# Fitting a minibinder to an eL8/eL30-family protein

How does a small protein grip a surface where oily side chains lie among charged ones? Covering leucine and phenylalanine sheds water, but nearby lysine, arginine and aspartate need solvent or polar partners. This site belongs to a Bacillota bacterium's ribosomal protein eL8/eL30/eS12/Gadd45 domain-containing protein.

Target sequence: MTKVFSLLGFAQRAGKLVSGEDGVQGALRKKNAYCLIIAEDSSENTLKKFMFLAEKYRVPVYIYGTKVQLGQAIGKSRRALVLIQDPGFAQAIQKILADDNVSSRRIIRSDANEEN

Starting binder, 68 residues: DVLRAFAEPGRRGSELDPEVFDFLVNYFARYMRENGDPRAERYVEEKERYGDRSNRRFARAIRELLAQ

Computed backbone of the complex, before any changes:
């Protein structure tokens, strides 16, 4: 289990994580929405919808893990979406993902405002 | 609940990655400083006194950080 999946498990048990489409959609507009992870095997419609919503609410987005892996990390079935609701957990996860040069796609607020 | 999340940090028999461990120690210590929750102090004492090696190591790391 990677460091990211381990942190997701702790965040879930601490009550600092919401998952699933309906839960994440409702939570993205809240002030405690800090980091969205979208599974790499999410449908195109899910990916487009949640990248748009996350950009609207200025929540950083990362494409990381499969639906099976995300679900297993938090003790649930397959999950396309995981939203971190705590700045400490979010910062720790983001630091690990920034150090990882794997093909994870990252969308950070600064990237959204730059020429890319 | 934060207290529940940290009840058994090394329970599954594998040691936590050092970076994850350091994060959890700092997170819990910050929680204790910011919330003034007397149950958190008792929880750390119980882990140090009655916990296994992993729990004692975790509790001592928290106390050391708070002593700064």
């Amino acid at each position: 289990m990677t460091k990211v999946f381990s942190l997701l498990g702790f965040a879930q048990r601490a009550g600092k994580l919401v998952s699933g489409e309906d839960g994440v959609q409702g939570a993205l507009r809240k002030k405690n929405a800090y980091c969205l992870i979208i599974a790499e095997d999410s449908s195109e419609n899910t990916l487009k919808k949640f990248m748009f919503l996350a950009e609207k609410y200025r929540v950083p987005v990362y494409i990381y893990g499969t639906k099976v892996q995300l679900g297993q990390a938090i003790g649930k079935s397959r999950r396309a979406l995981v939203l971190i609701q705590d700045p400490g957990f979010a910062q720790a996860i983001q630091k690990i993902l920034a150090d990882d040069n794997v093909s994870s796609r990252r969308i950070i607020r600064s990237d959204a405002n730059e020429e890319n | 609940d934060v207290l529940r999340a940290f009840a058994e940090p090394g329970r599954r028999g594998s040691e936590l990655d050092p970076e994850v461990f350091d994060f959890l120690v700092n997170y819990f210590a910050r929680y204790m400083r910011e919330n003034g929750d007397p149950r958190a102090e008792r929880y750390v004492e119980e882990k140090e006194r009655y916990g296994d090696r992993s729990n004692r190591r975790f509790a001592r790391a928290i106390r050391e950080l708070l002593a700064q």

Every structure here, and every gain, loss or tie, is computed rather than measured. Each variant edits the best binder so far, the parent. Residues are the binder's unless marked as the target's.

## L24→Y and Y27→H

Problem: Are L24→Y and Y27→H bad news for predicted binding?

Solution: Yes, it suffers badly. In the parent's second helix, L24 rests against target F10, while Y27 hydrogen-bonds to target D86 and touches target F89. The variant has no reliable pose. Tyrosine may crowd position 24, or histidine may fall short of the aspartate.

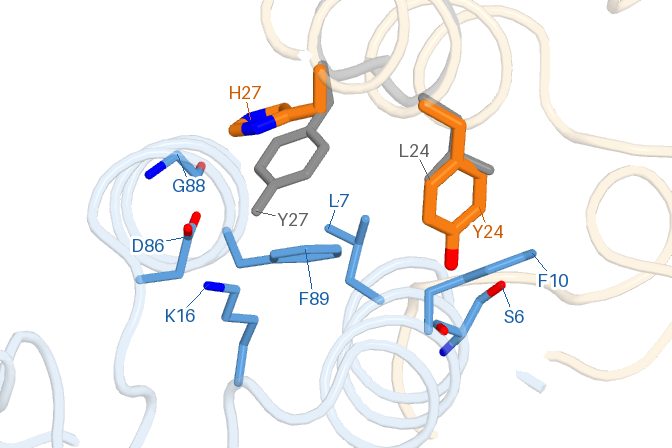
Y27→H and L24→Y overlaid on the parent's pose near target F10, D86 and F89, with old side chains gray, new ones orange and target residues blue. These views use one predicted model apiece and draw its polar contacts as dashes; the discussion ignores those that don't recur across predictions.

## V2→I, L24→F and A61→L

Problem: Do V2→I, L24→F and A61→L leave the target held more firmly in the model?

Solution: No, far less firmly. F24 keeps target F10 and adds target F89, position 2 still grazes target A14, and position 61 stays off the interface. These contacts don't explain the loss.

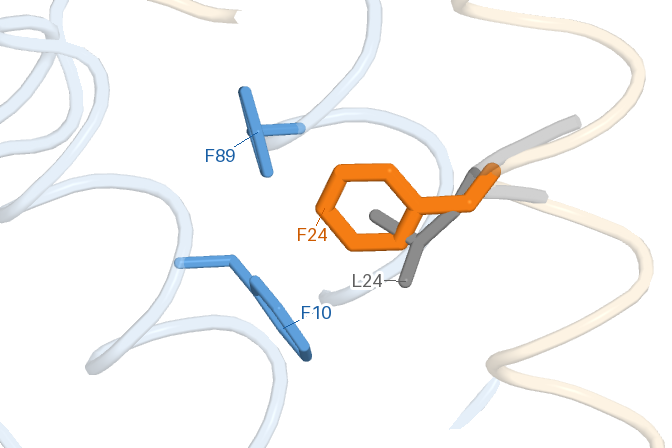
L24→F with target F10 and F89.

## A5→L, E19→K and Y27→I

Problem: For predicted binding, are A5→L, E19→K and Y27→I an improvement or a regression?

Solution: A large regression, with no dependable pose. Leucine may crowd target R13 and A14, where the first helix's A5 sits. Lysine replaces E19's salt bridge to target K3 with a like charge, and isoleucine cannot hydrogen-bond to target D86. Any could be responsible.

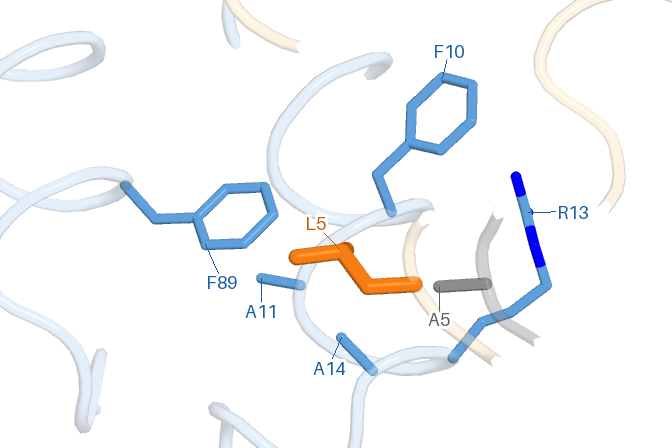
A5→L overlaid on the parent's pose near target F10, R13 and A14.

## A5→P and L24→M

Problem: With A5→P and L24→M, is modelled binding tightened or loosened?

Solution: Much loosened, by the look of it. Yet the old contacts persist, P5 adds target F10, M24 adds target F89, and R4 meets target R13. Proline may strain the first helix, a cost these contacts wouldn't reveal.

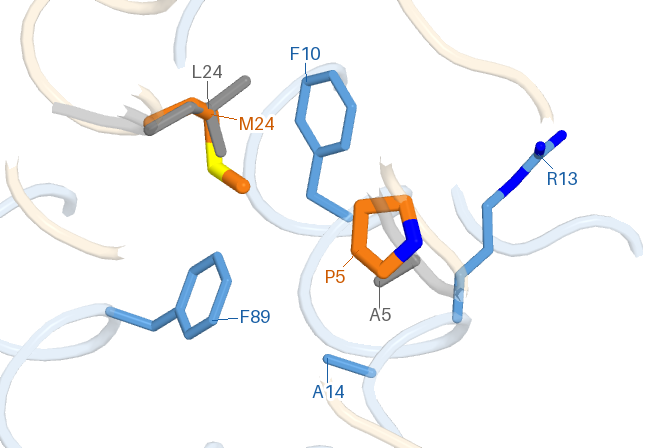
A5→P and L24→M with target F10, R13, A14 and F89.

## V44→I

Problem: Is V44→I likely to strengthen predicted binding?

Solution: No, it is probably neutral. Neither side chain engages the target from this third-helix position, and V44 stays.

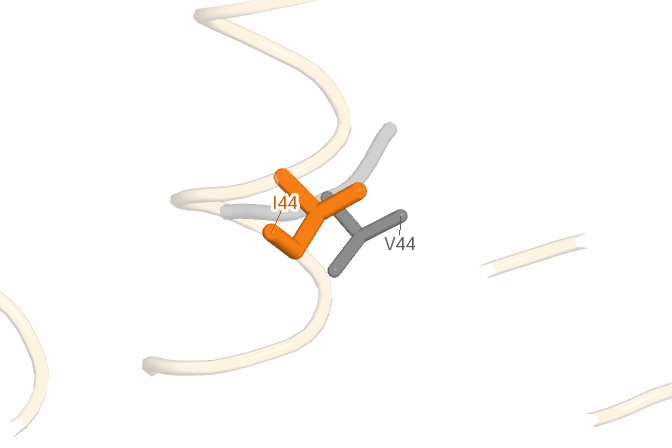
V44→I, with no target residue close enough to draw.

## A5→F, D17→S and Y27→D

Problem: With A5→F, D17→S and Y27→D, does the binder lose or gain predicted affinity?

Solution: It loses heavily, and its placement becomes uncertain. Phenylalanine may be too large beside target R13 and A14. Serine removes a negative loop charge near target K3, while D27 would bring one toward target D86. Their effects can't be separated.

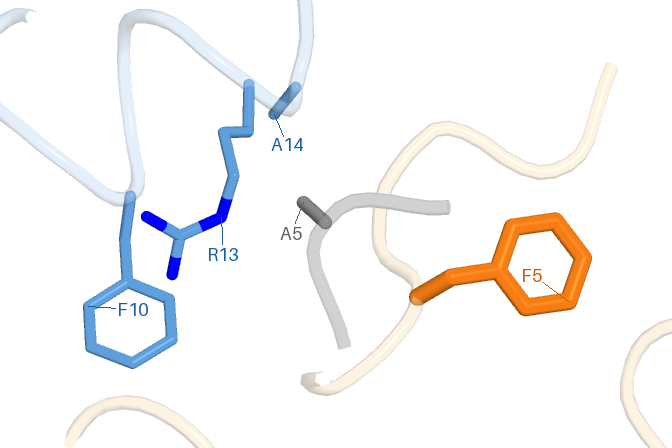
A5→F overlaid on the parent's pose near target F10, R13 and A14.

## R4→A

Problem: Is R4→A bad news for modelled binding?

Solution: No, it's neutral news. In the first helix, R4 has no lasting target contact and alanine merely brushes target R13, so little seems at stake. The parent stands.

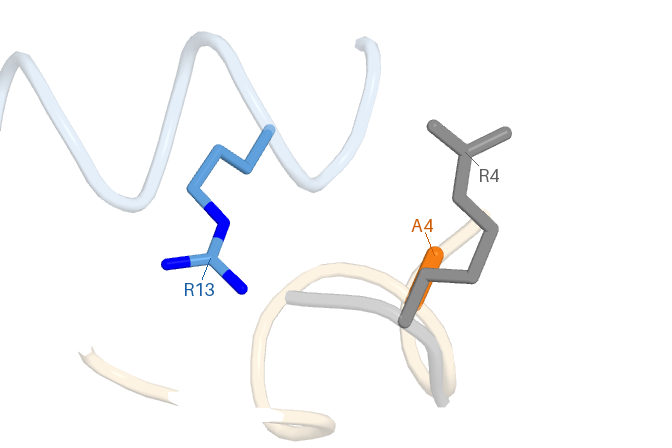
R4→A with target R13.

## P9→A and I62→L

Problem: Are P9→A and I62→L predicted to give a firmer hold?

Solution: Yes, a firmer one. Unlike proline, A9 meets target F10, as E8 now does, though V20 loses target L7. Position 62 stays off the interface. Removing proline may let the first helix settle against the ring, but neither edit is tested alone. Both carry forward.

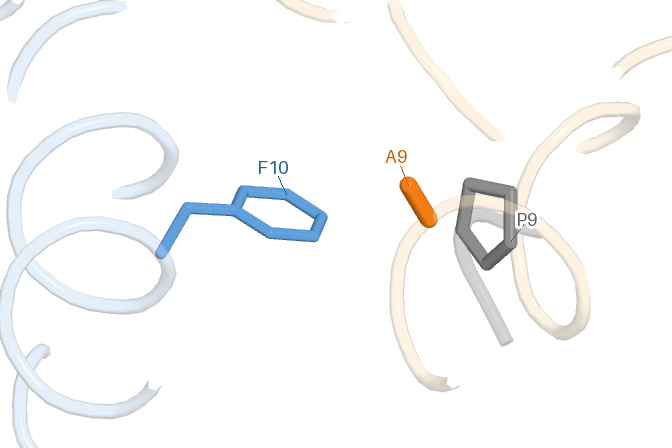
P9→A with target F10.

## D1→S, R12→Q and N55→E

Problem: Do D1→S, R12→Q and N55→E improve or set back computed binding?

Solution: They improve it. Q12 lies against target F10, which arginine only skimmed, and V20 regains target L7. Position 1 keeps its backbone hydrogen bond to target R13 but loses that to target A14; position 55 stays clear. Neutral glutamine may suit this positively charged neighborhood, though the credit is shared. This becomes the parent.

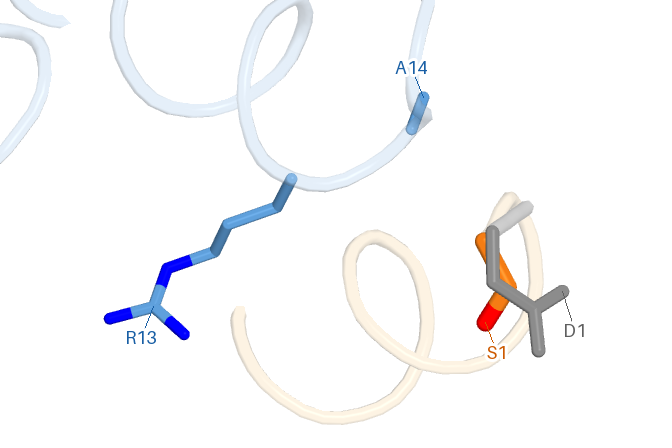
D1→S with target R13 and A14.

## S1→D, E19→D and G36→R

Problem: Do S1→D, E19→D and G36→R tighten or loosen predicted binding?

Solution: Seemingly neither, so the parent stays. Position 1 still bonds to target R13 through the backbone, which either residue supplies. The shorter D19 loses packing against target K3 but keeps the salt bridge. Loop position 36 makes no lasting contact.

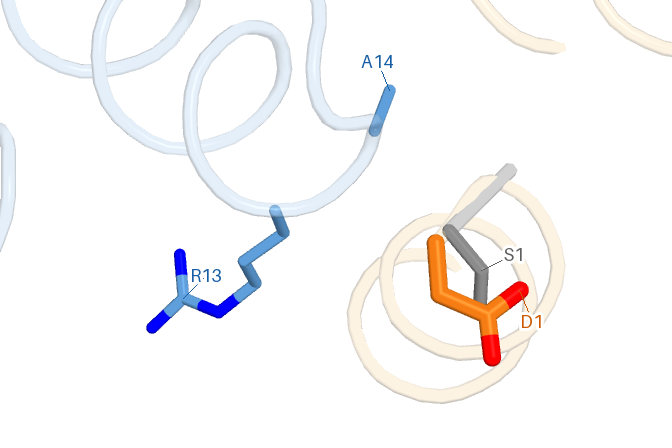
S1→D with target R13 and A14.

## S1→R, R4→H and E8→A

Problem: Are S1→R, R4→H and E8→A expected to strengthen binding?

Solution: No, they probably weaken it greatly. Position 1's backbone bond and E8's salt bridge, both to target R13, disappear, and Q12 leaves target F10. Position 4 still only grazes target R13. Adding positive charge and removing negative charge beside an arginine is a plausible cause.

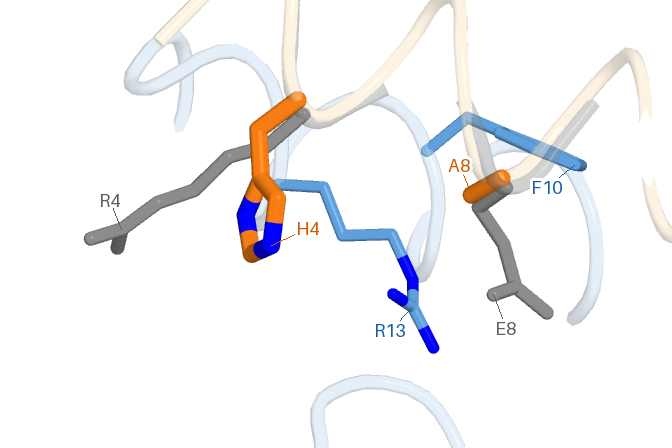
E8→A and R4→H with target F10 and R13.

## F6→M

Problem: Does F6→M lose or gain predicted affinity?

Solution: It gains, and M6 is kept. Neither residue steadily touches the target, so contacts offer no explanation. Flexible methionine might seat the first helix better within the binder.

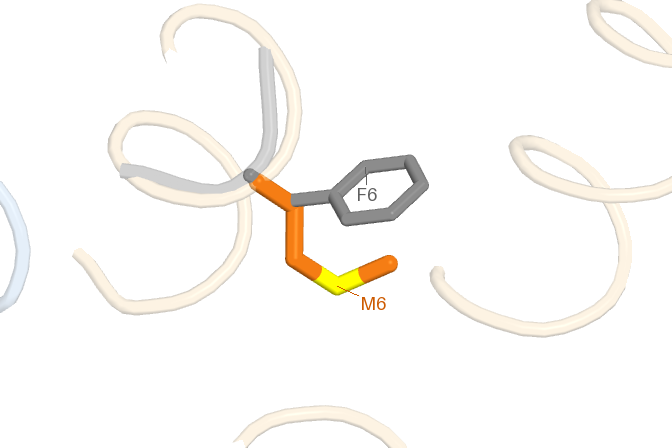
F6→M, with no target residue close enough to draw.

## V2→A, L16→Q and L24→F

Problem: Do V2→A, L16→Q and L24→F spell trouble for modelled binding?

Solution: Yes, it suffers severely, and no trustworthy pose emerges. In the parent, V2 is peripheral, loop residue L16 covers target F10, and L24 spans target F10 and F89. Polar glutamine may cover that ring poorly, or phenylalanine may crowd it.

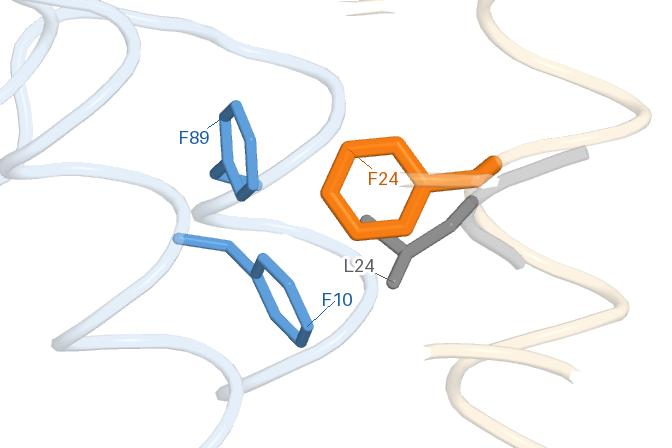
L24→F with target F10 and F89.

## E8→F, V20→I and F23→L

Problem: Is the target's modelled grip on the binder firmer with E8→F, V20→I and F23→L?

Solution: No, it is much weaker. The second helix's F23 spans target L7, G88, F89 and A92; leucine retains only the last. Positions 8 and 20 keep their partners and Y27 adds target G88, but Q12 loses target F10 and L24 loses target F89. The smaller L23 plausibly underfills this patch.

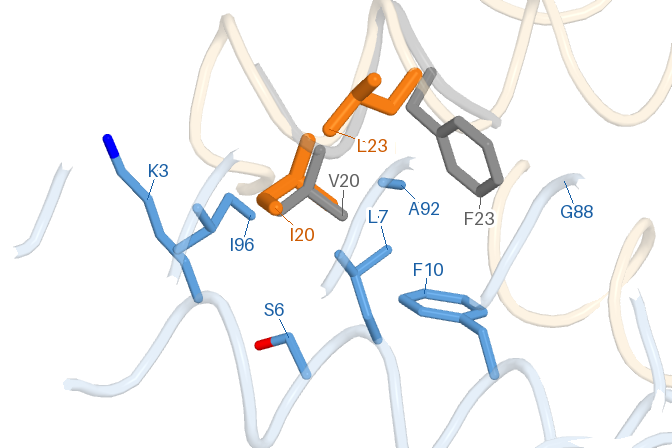
F23→L and V20→I with target K3, L7, G88 and A92.

## E15→R, Y50→S and R53→E

Problem: In predicted binding, are E15→R, Y50→S and R53→E a step forward or back?

Solution: Neither; the variant performs on par and is set aside. None of these positions engages the target, and Q12 slips off target F10 without evident cost.

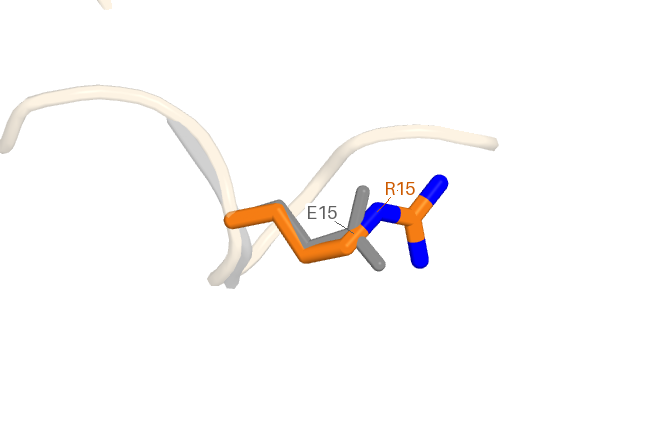
E15→R, with no target residue close enough to draw.

## R4→W

Problem: With R4→W, does computed binding tighten or loosen?

Solution: Apparently neither. Tryptophan leans on target R13, which R4 only brushed, and R11 no longer sits near that like charge. Both look helpful, yet bring no clear gain. R4 stays.

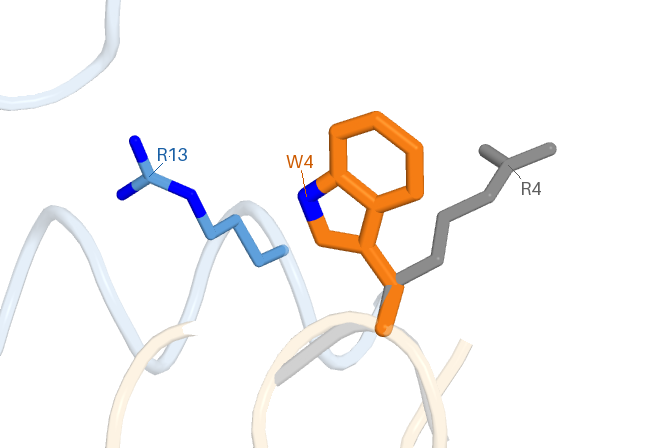
R4→W with target R13.

## D17→E

Problem: Is D17→E likely to strengthen binding in the model?

Solution: No, it looks neutral. Both acidic side chains rest against target K3, so the extra length seems immaterial. D17 stays.

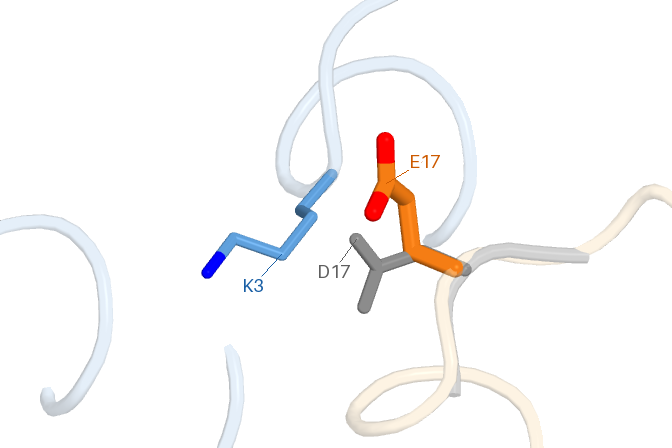
D17→E with target K3.

## What this target wants

The best design carries D1→S, F6→M, P9→A, R12→Q, N55→E and I62→L. It is predicted to bind far better than the start, with a confidently modelled interface.

Final binder: SVLRAMAEAGRQGSELDPEVFDFLVNYFARYMRENGDPRAERYVEEKERYGDRSERRFARALRELLAQ

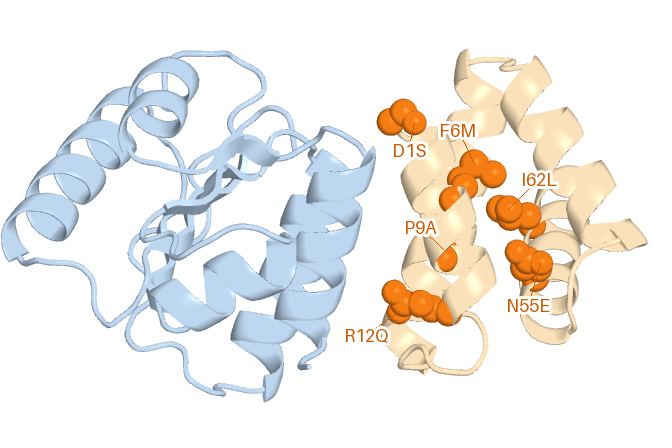
The final complex, with the target pale blue, the binder pale orange and side chains that differ from the start as orange spheres.

The predictions favor a nonpolar center: aromatic F23 across target L7, G88, F89 and A92, medium-sized V20 at target L7, and L16 and L24 around target F10, joined by A9 and Q12. Small A5 fits against target R13 and A14.

At the rim, they favor acidic residues at 17 and 19 near target K3, E8 and a backbone hydrogen bond from position 1 at target R13, and Y27's hydroxyl at target D86. Away from the interface, they prefer methionine to phenylalanine at 6, while position 4 tolerates both small and large side chains.

The predictions argue against bulk or proline at 5, shrinking F23, replacing L24 or Y27, and positive charge at 1 or 19. Those edits always came with others, so each warning remains an inference.